Mutating a nanobody against a bacterial VapC toxin

The nanobody covers a largely helical surface on its target, a bacterial VapC family toxin from a type II toxin-antitoxin system. This surface combines an acidic cluster, an arginine, and a tryptophan with hydrophobic neighbours. All structures and outcomes here are computed, and none is measured in a laboratory.

Target sequence: MIIFDTDIIIWILRGDSDIVSKAKLISVETHGKIYITPIQVAEIYSGMMNNEAKKTKELIESFYFLDINKPIGELAGEYMHKYRKSHNIELADAIIGAAAKIYSFKLFTLNTKHYPMLHKEDILIKLKH

Starting nanobody: QVQLVEYGGGSVQAGGYLRLSCVASGSISSIYDVGWYRQAPGKERELVASIIDSGYISYADSVKGRFTISRDNAKNTVYLQMNSLKPEDTAVYYCAALTRRRLRPDYWGQGTQVTVSS

Predicted complex (target, then binder):
């Protein structure tokens, strides 16, 4: 099971051919079982223009959804306390990382520096060209 | 709160090269993503290349293998090396920055003209 970080969704929407190709491979490998949390939804919708809404909504609704609950919030708080200064993480990163940890899901992200709480084998990376 | 200034535009013959620089100043600690966009006359502005704070780089397909984006954090500067230039690369090139992971940049430079003649 895999979670897509917000940056992956953004680069799909921007049409980055390498990210789109990787996302298609992951979709085949997972039988379409790709997950996001309310955090990615909020980040994407807060930054989109009205003329982008239909395409963006169609992409967002193609994912499965994970709820954010109290245990995820508590763990995210621990991650913020531990990593905020050393890794410049934000609460959104901490919540997504906590969700990945609690559900035992892998995370697809370009911002591996923001997820020091995850083991490297639990992060899927698209490294620079 | 963030100011971006582009340098290095000009005129060059096809097959030539140029190097653009984008110097950032102001409240730059929150910059997540710096990219180069271009707008040719009568066309919409398009992303050319982008580099995020983790080091991931994205290029438009039309420039892959010809353009290279790089960053010098000590100088708060992002570069675009443009090799094997073609007339269709003629445009105003803009530096742009995001302070969060968003689809559209929060800050724009004033632009620099690049003209590639046959």
């Amino acid at each position: 099971m895999i979670i897509f970080d917000t940056d992956i969704i953004i680069w799909i929407l921007r049409g980055d051919s390498d990210i789109v190709s990787k996302a298609k491979l992951i979709s085949v490998e997972t039988h379409g079982k790709i997950y996001i949390t309310p955090i990615q939804v909020a980040e994407i919708y807060s930054g989109m223009m009205n003329n982008e809404a239909k395409k963006t909504k169609e992409l967002i609704e193609s994912f499965y959804f994970l709820d954010i609950n109290k245990p995820i919030g508590e763990l995210a708080g621990e991650y913020m306390h531990k990593y905020r200064k050393s890794h410049n993480i934000e609460l959104a990163d901490a919540i997504i990382g906590a969700a990945a940890k609690i559900y035992s899901f892998k995370l697809f992200t370009l911002n591996t520096k923001h997820y020091p709480m995850l083991h490297k084998e639990d992060i899927l990376i698209k490294l620079k060209h | 709160q963030v100011q971006l200034v582009e340098y290095g535009g000009g005129s060059v013959q096809a097959g030539g090269y140029l190097r653009l620089s984008c110097v950032a100043s102001g409240s730059i600690s929150s910059i997540y993503d710096v990219g180069w966009y271009r707008q040719a006359p009568g066309k919409e502005r398009e992303l050319v290349a982008s580099i995020i704070d983790s080091g991931y780089i994205s290029y438009a397909d039309s420039v892959k293998g010809r353009f290279t984006i790089s960053r010098d954090n000590a100088k708060n500067t992002v570069y675009l090396q443009m090799n094997s230039l073609k007339p269709e690369d003629t445009a105003v090139y803009y530096c742009a920055a995001l302070t969060r992971r968003r689809l559209r940049p929060d800050y724009w430079g004033q632009g620099t003209q690049v003209t590639v003649s046959s």

Numbering is sequential along each chain and follows no antibody scheme. At the start, the binder's CDR2 and nearby framework lie over target Trp11, Asp16, Ile19 and Leu110. Binder Asp33 in CDR1 pairs with target Arg14, while CDR3 arginines meet target Asp5, Glu43, Glu52, Glu90 and Asp93. Each variant is built on and compared with the working design, the best so far.

Variant 1. G55H, in CDR2, probably leaves the binder holding the target far less tightly, according to the prediction. Binder Gly55 has no consistent target contact, and with histidine the nanobody cannot be placed reliably. The contacts offer no explanation, though the loop may need glycine's small size or backbone freedom. Glycine stays.

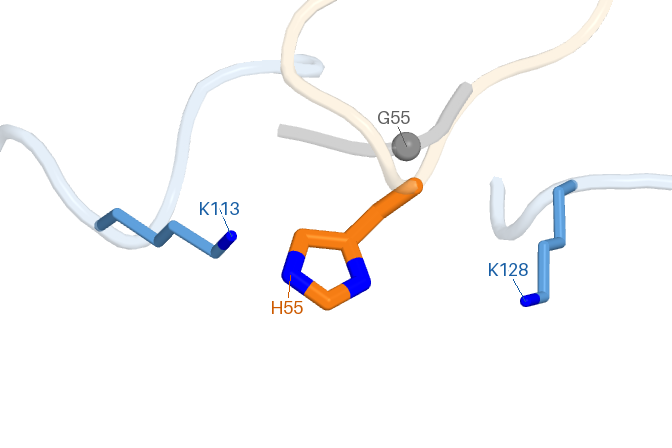
G55H is overlaid on the earlier design's pose near target Lys113 and Lys128, with the old side chain gray, the new one orange and target residues blue. These views use one predicted model apiece and draw its polar contacts as dashes; the discussion ignores those that don't recur across predictions.

Variant 2. Carrying L98S and T99L in CDR3, the modelled complex appears more stable than that of the working design. Binder Leu98 only grazes target Arg14, whereas serine forms a hydrogen bond with it, and binder Arg100 gains a salt bridge to target Asp93. Position 99 has no lasting contact before or after. A hydroxyl plausibly suits the arginine better than a hydrocarbon does, but either mutation could be responsible. Both are carried forward.

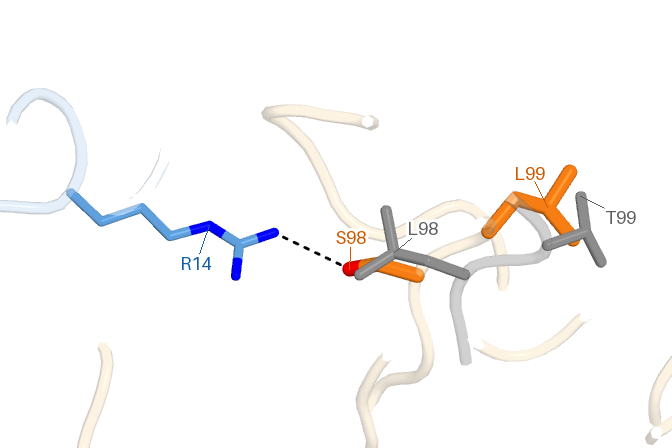
L98S and T99L are shown with target Arg14.

Variant 3. For D33Y in CDR1 with I52L in CDR2, the model predicts severely impaired binding. Binder Asp33 forms a salt bridge to target Arg14, and binder Ile52 rests against target Trp11 and Leu110. The variant has no dependable bound arrangement, so its contacts are unknown. Losing the charge or moving the side-chain branch could each do harm. Neither is kept.

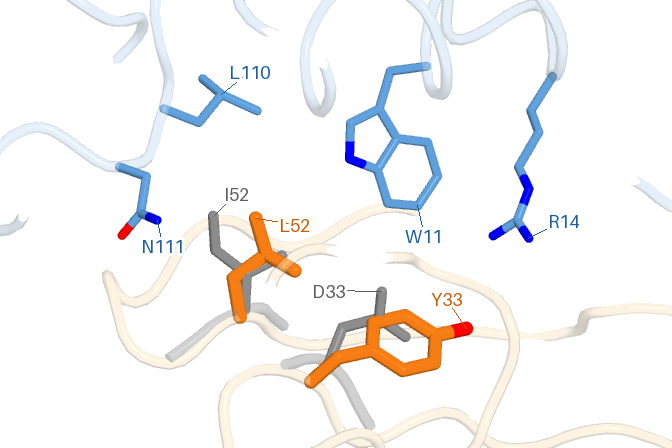
D33Y and I52L are shown with target Trp11, Arg14, Leu110 and Asn111.

Variant 4. R100L and R102Y, both in CDR3, are expected to leave the binder attached much less tightly. Binder Arg100 pairs with target Glu90 and Asp93 and hydrogen-bonds to His114, and leucine preserves none of this. Binder position 102 keeps its backbone hydrogen bond to target Arg14. Removing positive charge beside the acids is the likelier cause, though it is not isolated. Both are discarded.

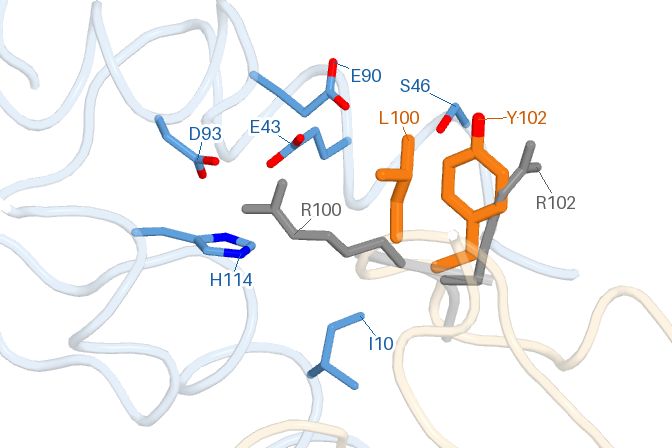
R100L and R102Y are shown with target Glu43, Ser46, Glu90, Asp93 and His114.

Variant 5. With Y56E and S58H in CDR2, the computed complex appears far less stable. Binder Tyr56 and Ser58 both hydrogen-bond to target Asp16, and between them cover target Trp11, Ile19 and Leu110. No trustworthy placement emerges for the variant. Glutamate may be unwelcome beside an acid and a hydrophobic patch, and histidine may crowd the tryptophan. The working design stands.

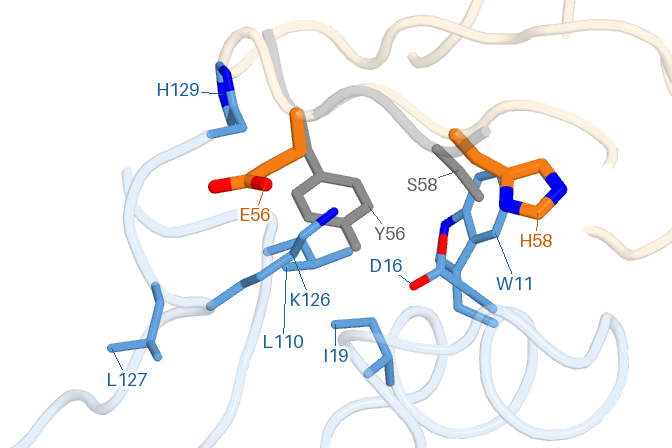
Y56E and S58H are shown with target Trp11, Asp16, Ile19 and Leu110.

Variant 6. The prediction for D33Y with L103F in CDR3 is greatly impaired binding. Binder Tyr33 leans on target Trp11, giving up aspartate's salt bridge to target Arg14. Binder Phe103 retains leucine's contacts with target Ile10, Leu13, Arg14 and Met48, and adds Gly47 and Glu52. Binder framework links to target Ser17 and Asp18 disappear. As both variants containing D33Y fare badly, suspicion falls on the missing acid. The pair is dropped.

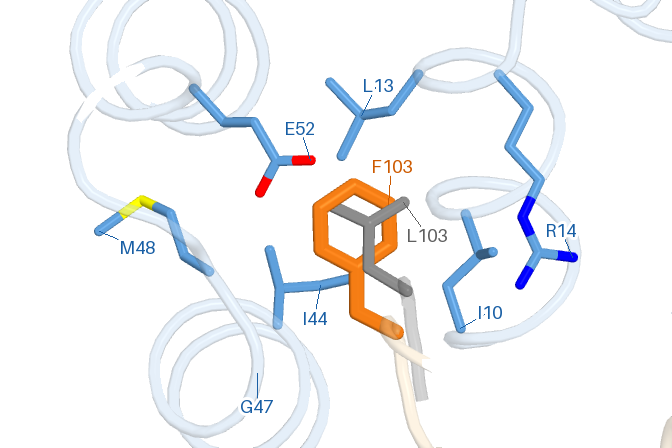
L103F is shown with target Ile10, Leu13, Arg14, Gly47, Met48 and Glu52.

Variant 7. S50I in CDR2 and R104L in CDR3 are predicted to loosen binding greatly. Binder position 50 touches target Trp11 as either residue. Binder Leu104 still meets target Met49 but lacks arginine's salt bridge to target Glu52, and binder Ser98 loses its bond to target Arg14. Crowding at the tryptophan or leaving the glutamate without a polar partner could explain the decline. Neither mutation is retained.

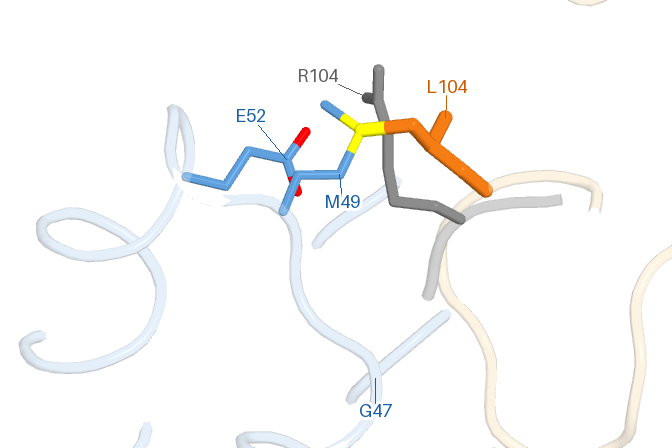
R104L is shown with target Gly47, Met49 and Glu52.

Variant 8. Carrying R101N and R104Y in CDR3, the predicted complex looks much less stable. Binder Arg101 forms salt bridges to target Glu43 and Asp93, as binder Arg104 does to target Glu52. The variant cannot be positioned with confidence. Removing two positive charges from an acidic surface is a plausible cause, and both arginines stay.

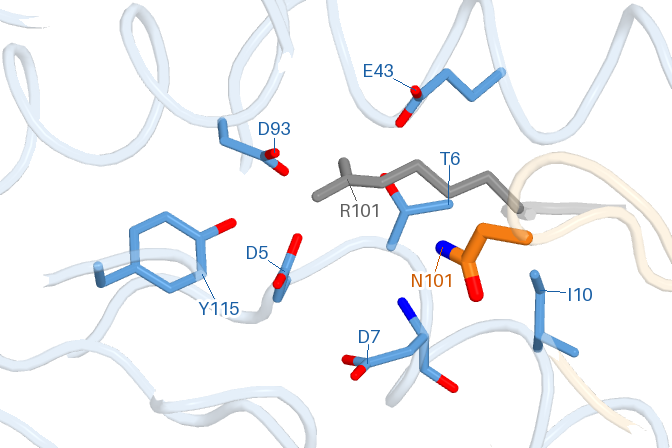
R101N is overlaid on the earlier design's pose near target Asp5, Thr6, Asp7, Glu43 and Asp93.

Variant 9. For L103F with R104Q, the model predicts essentially unaltered binding. Binder Phe103 keeps its contacts with target Leu13 and Arg14 but trades Ile10 and Met48 for Glu52. Binder Gln104 stays against target Met49 and replaces the salt bridge to Glu52 with a hydrogen bond. A neutral polar partner seems sufficient there, and the tolerance of phenylalanine further implicates D33Y in variant 6. The working design is unchanged.

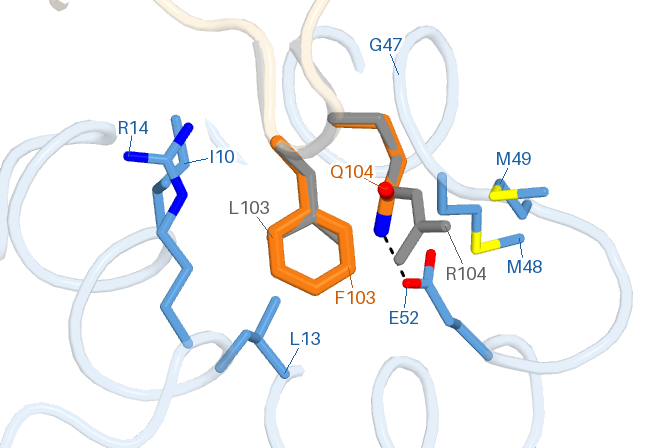
L103F and R104Q are shown with target Leu13, Arg14, Met48, Met49 and Glu52.

Variant 10. I52L and R102G probably leave the binder bound far less tightly, as modelled. Binder Leu52 touches target Trp11 but loses Leu110, while binder Gly102 keeps the backbone bond to target Arg14. That arginine, however, loses its links to binder Asp33 and Ser98. Altered CDR2 packing or a floppier CDR3 might disturb this network. Both mutations are set aside.

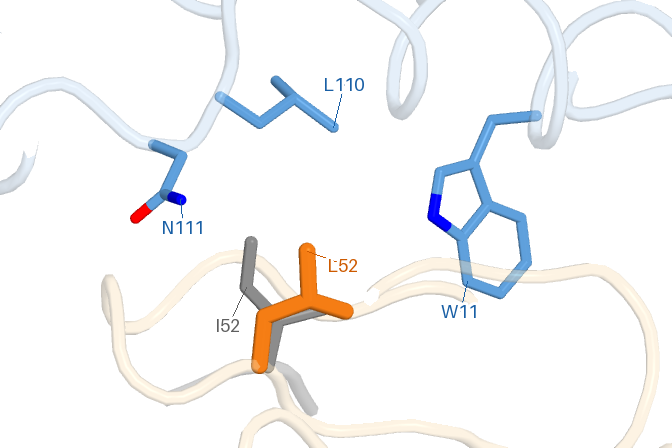
I52L is shown with target Trp11, Leu110 and Asn111.

Variant 11. With R104N alone, the modelled complex appears about as stable as that of the working design. Binder Asn104 still touches target Met49, and hydrogen bonds to target Glu52 and the Gly47 backbone replace the salt bridge. As with glutamine, polar contacts seem to compensate for the lost charge. The variant is not adopted.

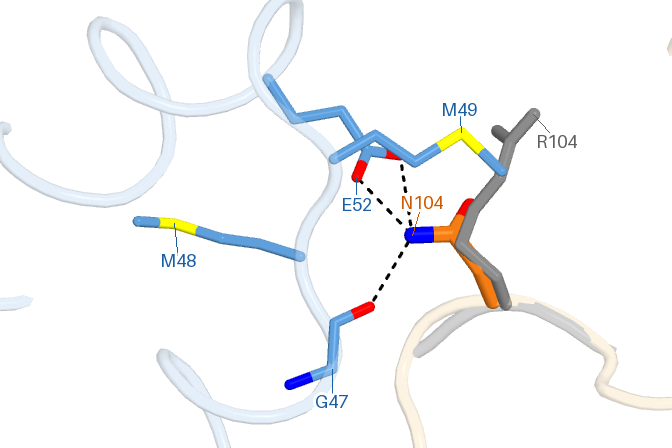
R104N is shown with target Gly47, Met48, Met49 and Glu52.

Variant 12. The computed result for D33E with R104N is improved binding. Binder Glu33 preserves the salt bridge to target Arg14 with a longer side chain. Binder Asn104 repeats its contacts from variant 11 and adds a backbone-to-backbone bond with target Gly47, while binder Arg102 now engages target Ser46 and Gly47. Since R104N alone changes little, D33E probably supplies the gain, by itself or in concert with the asparagine. Both join the working design.

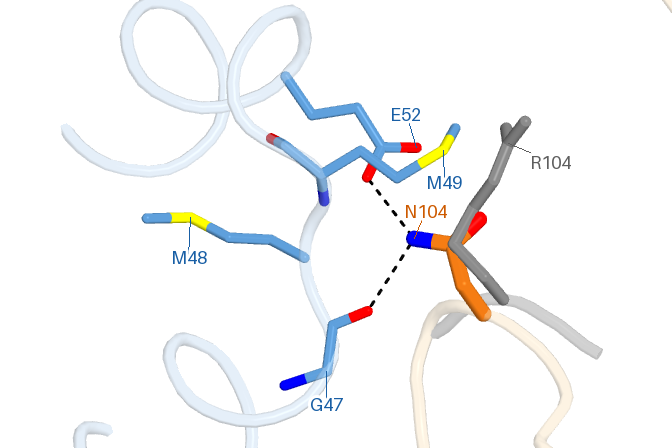
R104N is shown in this variant beside target Gly47, Met48, Met49 and Glu52.

Variant 13. Y56F is predicted to leave the binder holding the target more tightly. Removing the hydroxyl costs a hydrogen bond to target Asp16, and a contact with target His129 also goes, but the ring remains against target Trp11, Ile19 and Leu110. In this hydrophobic setting, the hydrogen bond may not repay the cost of stripping water from the hydroxyl. Y56F is carried forward.

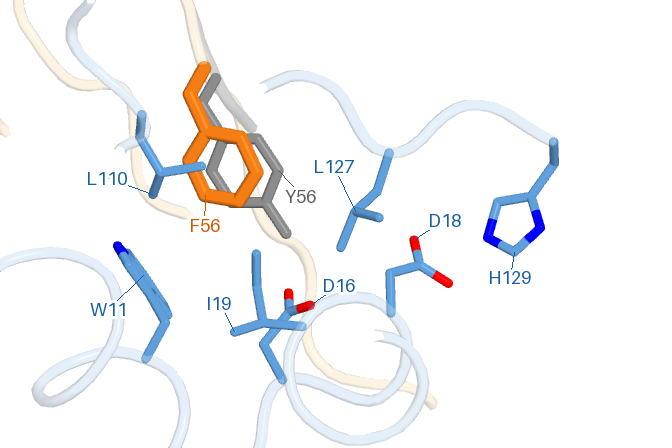
Y56F is shown with target Trp11, Asp16, Ile19, Leu110 and His129.

Variant 14. Carrying R101H and L103I, the computed complex appears far less stable. Binder Arg101 bridges target Asp5, Glu43 and Asp93, whereas the shorter, mostly neutral histidine bonds only to Glu43 among these acids. Binder Ile103 keeps leucine's contacts, although neighbouring CDR3 residues lose some of their hold on target Gly47. The lost salt bridges are the likelier cause, consistent with variant 8. Neither mutation is kept.

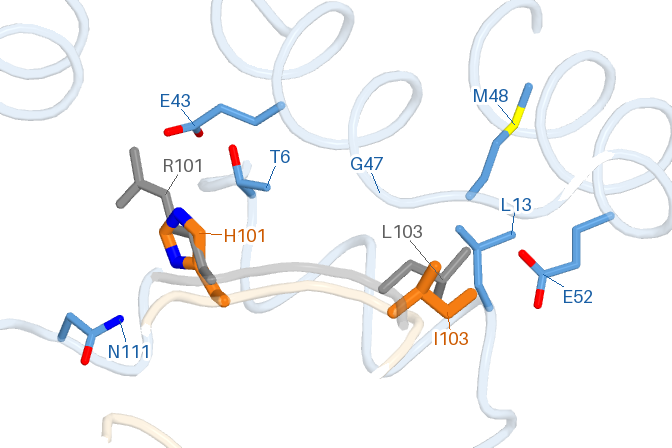
R101H and L103I are shown with target Thr6, Leu13, Glu43, Gly47 and Met48.

Variant 15. For E33Q with F56W, the model predicts sharply impaired binding. Binder Gln33 loses the salt bridge to target Arg14 and merely brushes Trp11. Binder Trp56 keeps phenylalanine's hydrophobic contacts and also reaches target Asp16. The missing negative charge fits the D33Y results, though the bulkier ring may contribute. Both are rejected.

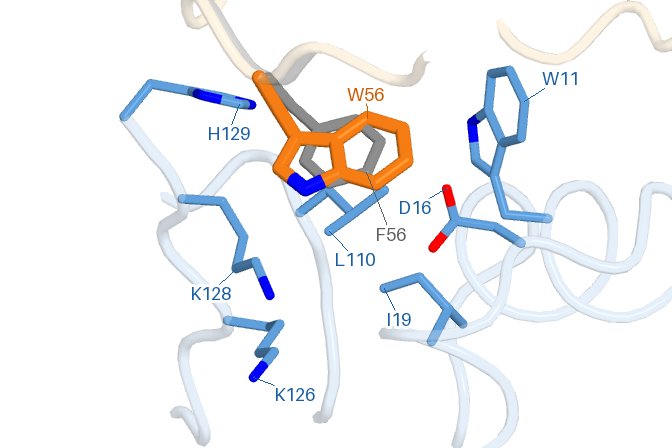
F56W is shown with target Trp11, Asp16, Ile19 and Leu110.

The best design is variant 13, which carries D33E, Y56F, L98S, T99L and R104N. It is predicted to bind far better than the starting nanobody, and its interface is modelled with confidence.

Final nanobody: QVQLVEYGGGSVQAGGYLRLSCVASGSISSIYEVGWYRQAPGKERELVASIIDSGFISYADSVKGRFTISRDNAKNTVYLQMNSLKPEDTAVYYCAASLRRRLNPDYWGQGTQVTVSS

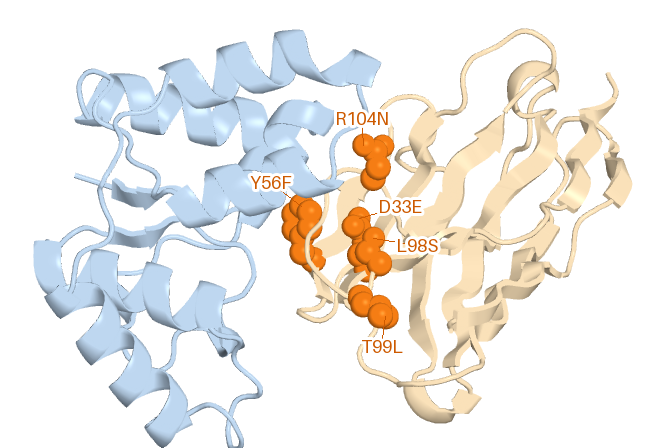
The whole final complex is shown with the target pale blue, the binder pale orange and side chains that differ from the start as orange spheres.

The predictions favor a binder that complements this target's charges. Target Arg14 is best met by an acid at binder position 33, with glutamate apparently preferred, and binder Ser98 can offer it a hydrogen bond. The acidic cluster favors arginines at binder positions 100 and 101, although only Arg101 holds salt bridges there in the final model. At binder position 104, a hydrogen-bond donor to target Glu52 seems enough, and asparagine also reaches the target backbone.

On the hydrophobic patch of target Trp11, Ile19 and Leu110, the predictions favor phenylalanine at binder position 56, with small serines at 50 and 58. Binder position 103 suits a hydrophobic side chain against target Leu13. The binder changes to avoid are histidine at 55 and, on the less certain evidence of paired mutations, neutral residues at 33, 100 or 101, an acid at 56, leucine at 52 or 104, and glycine or tyrosine at 102.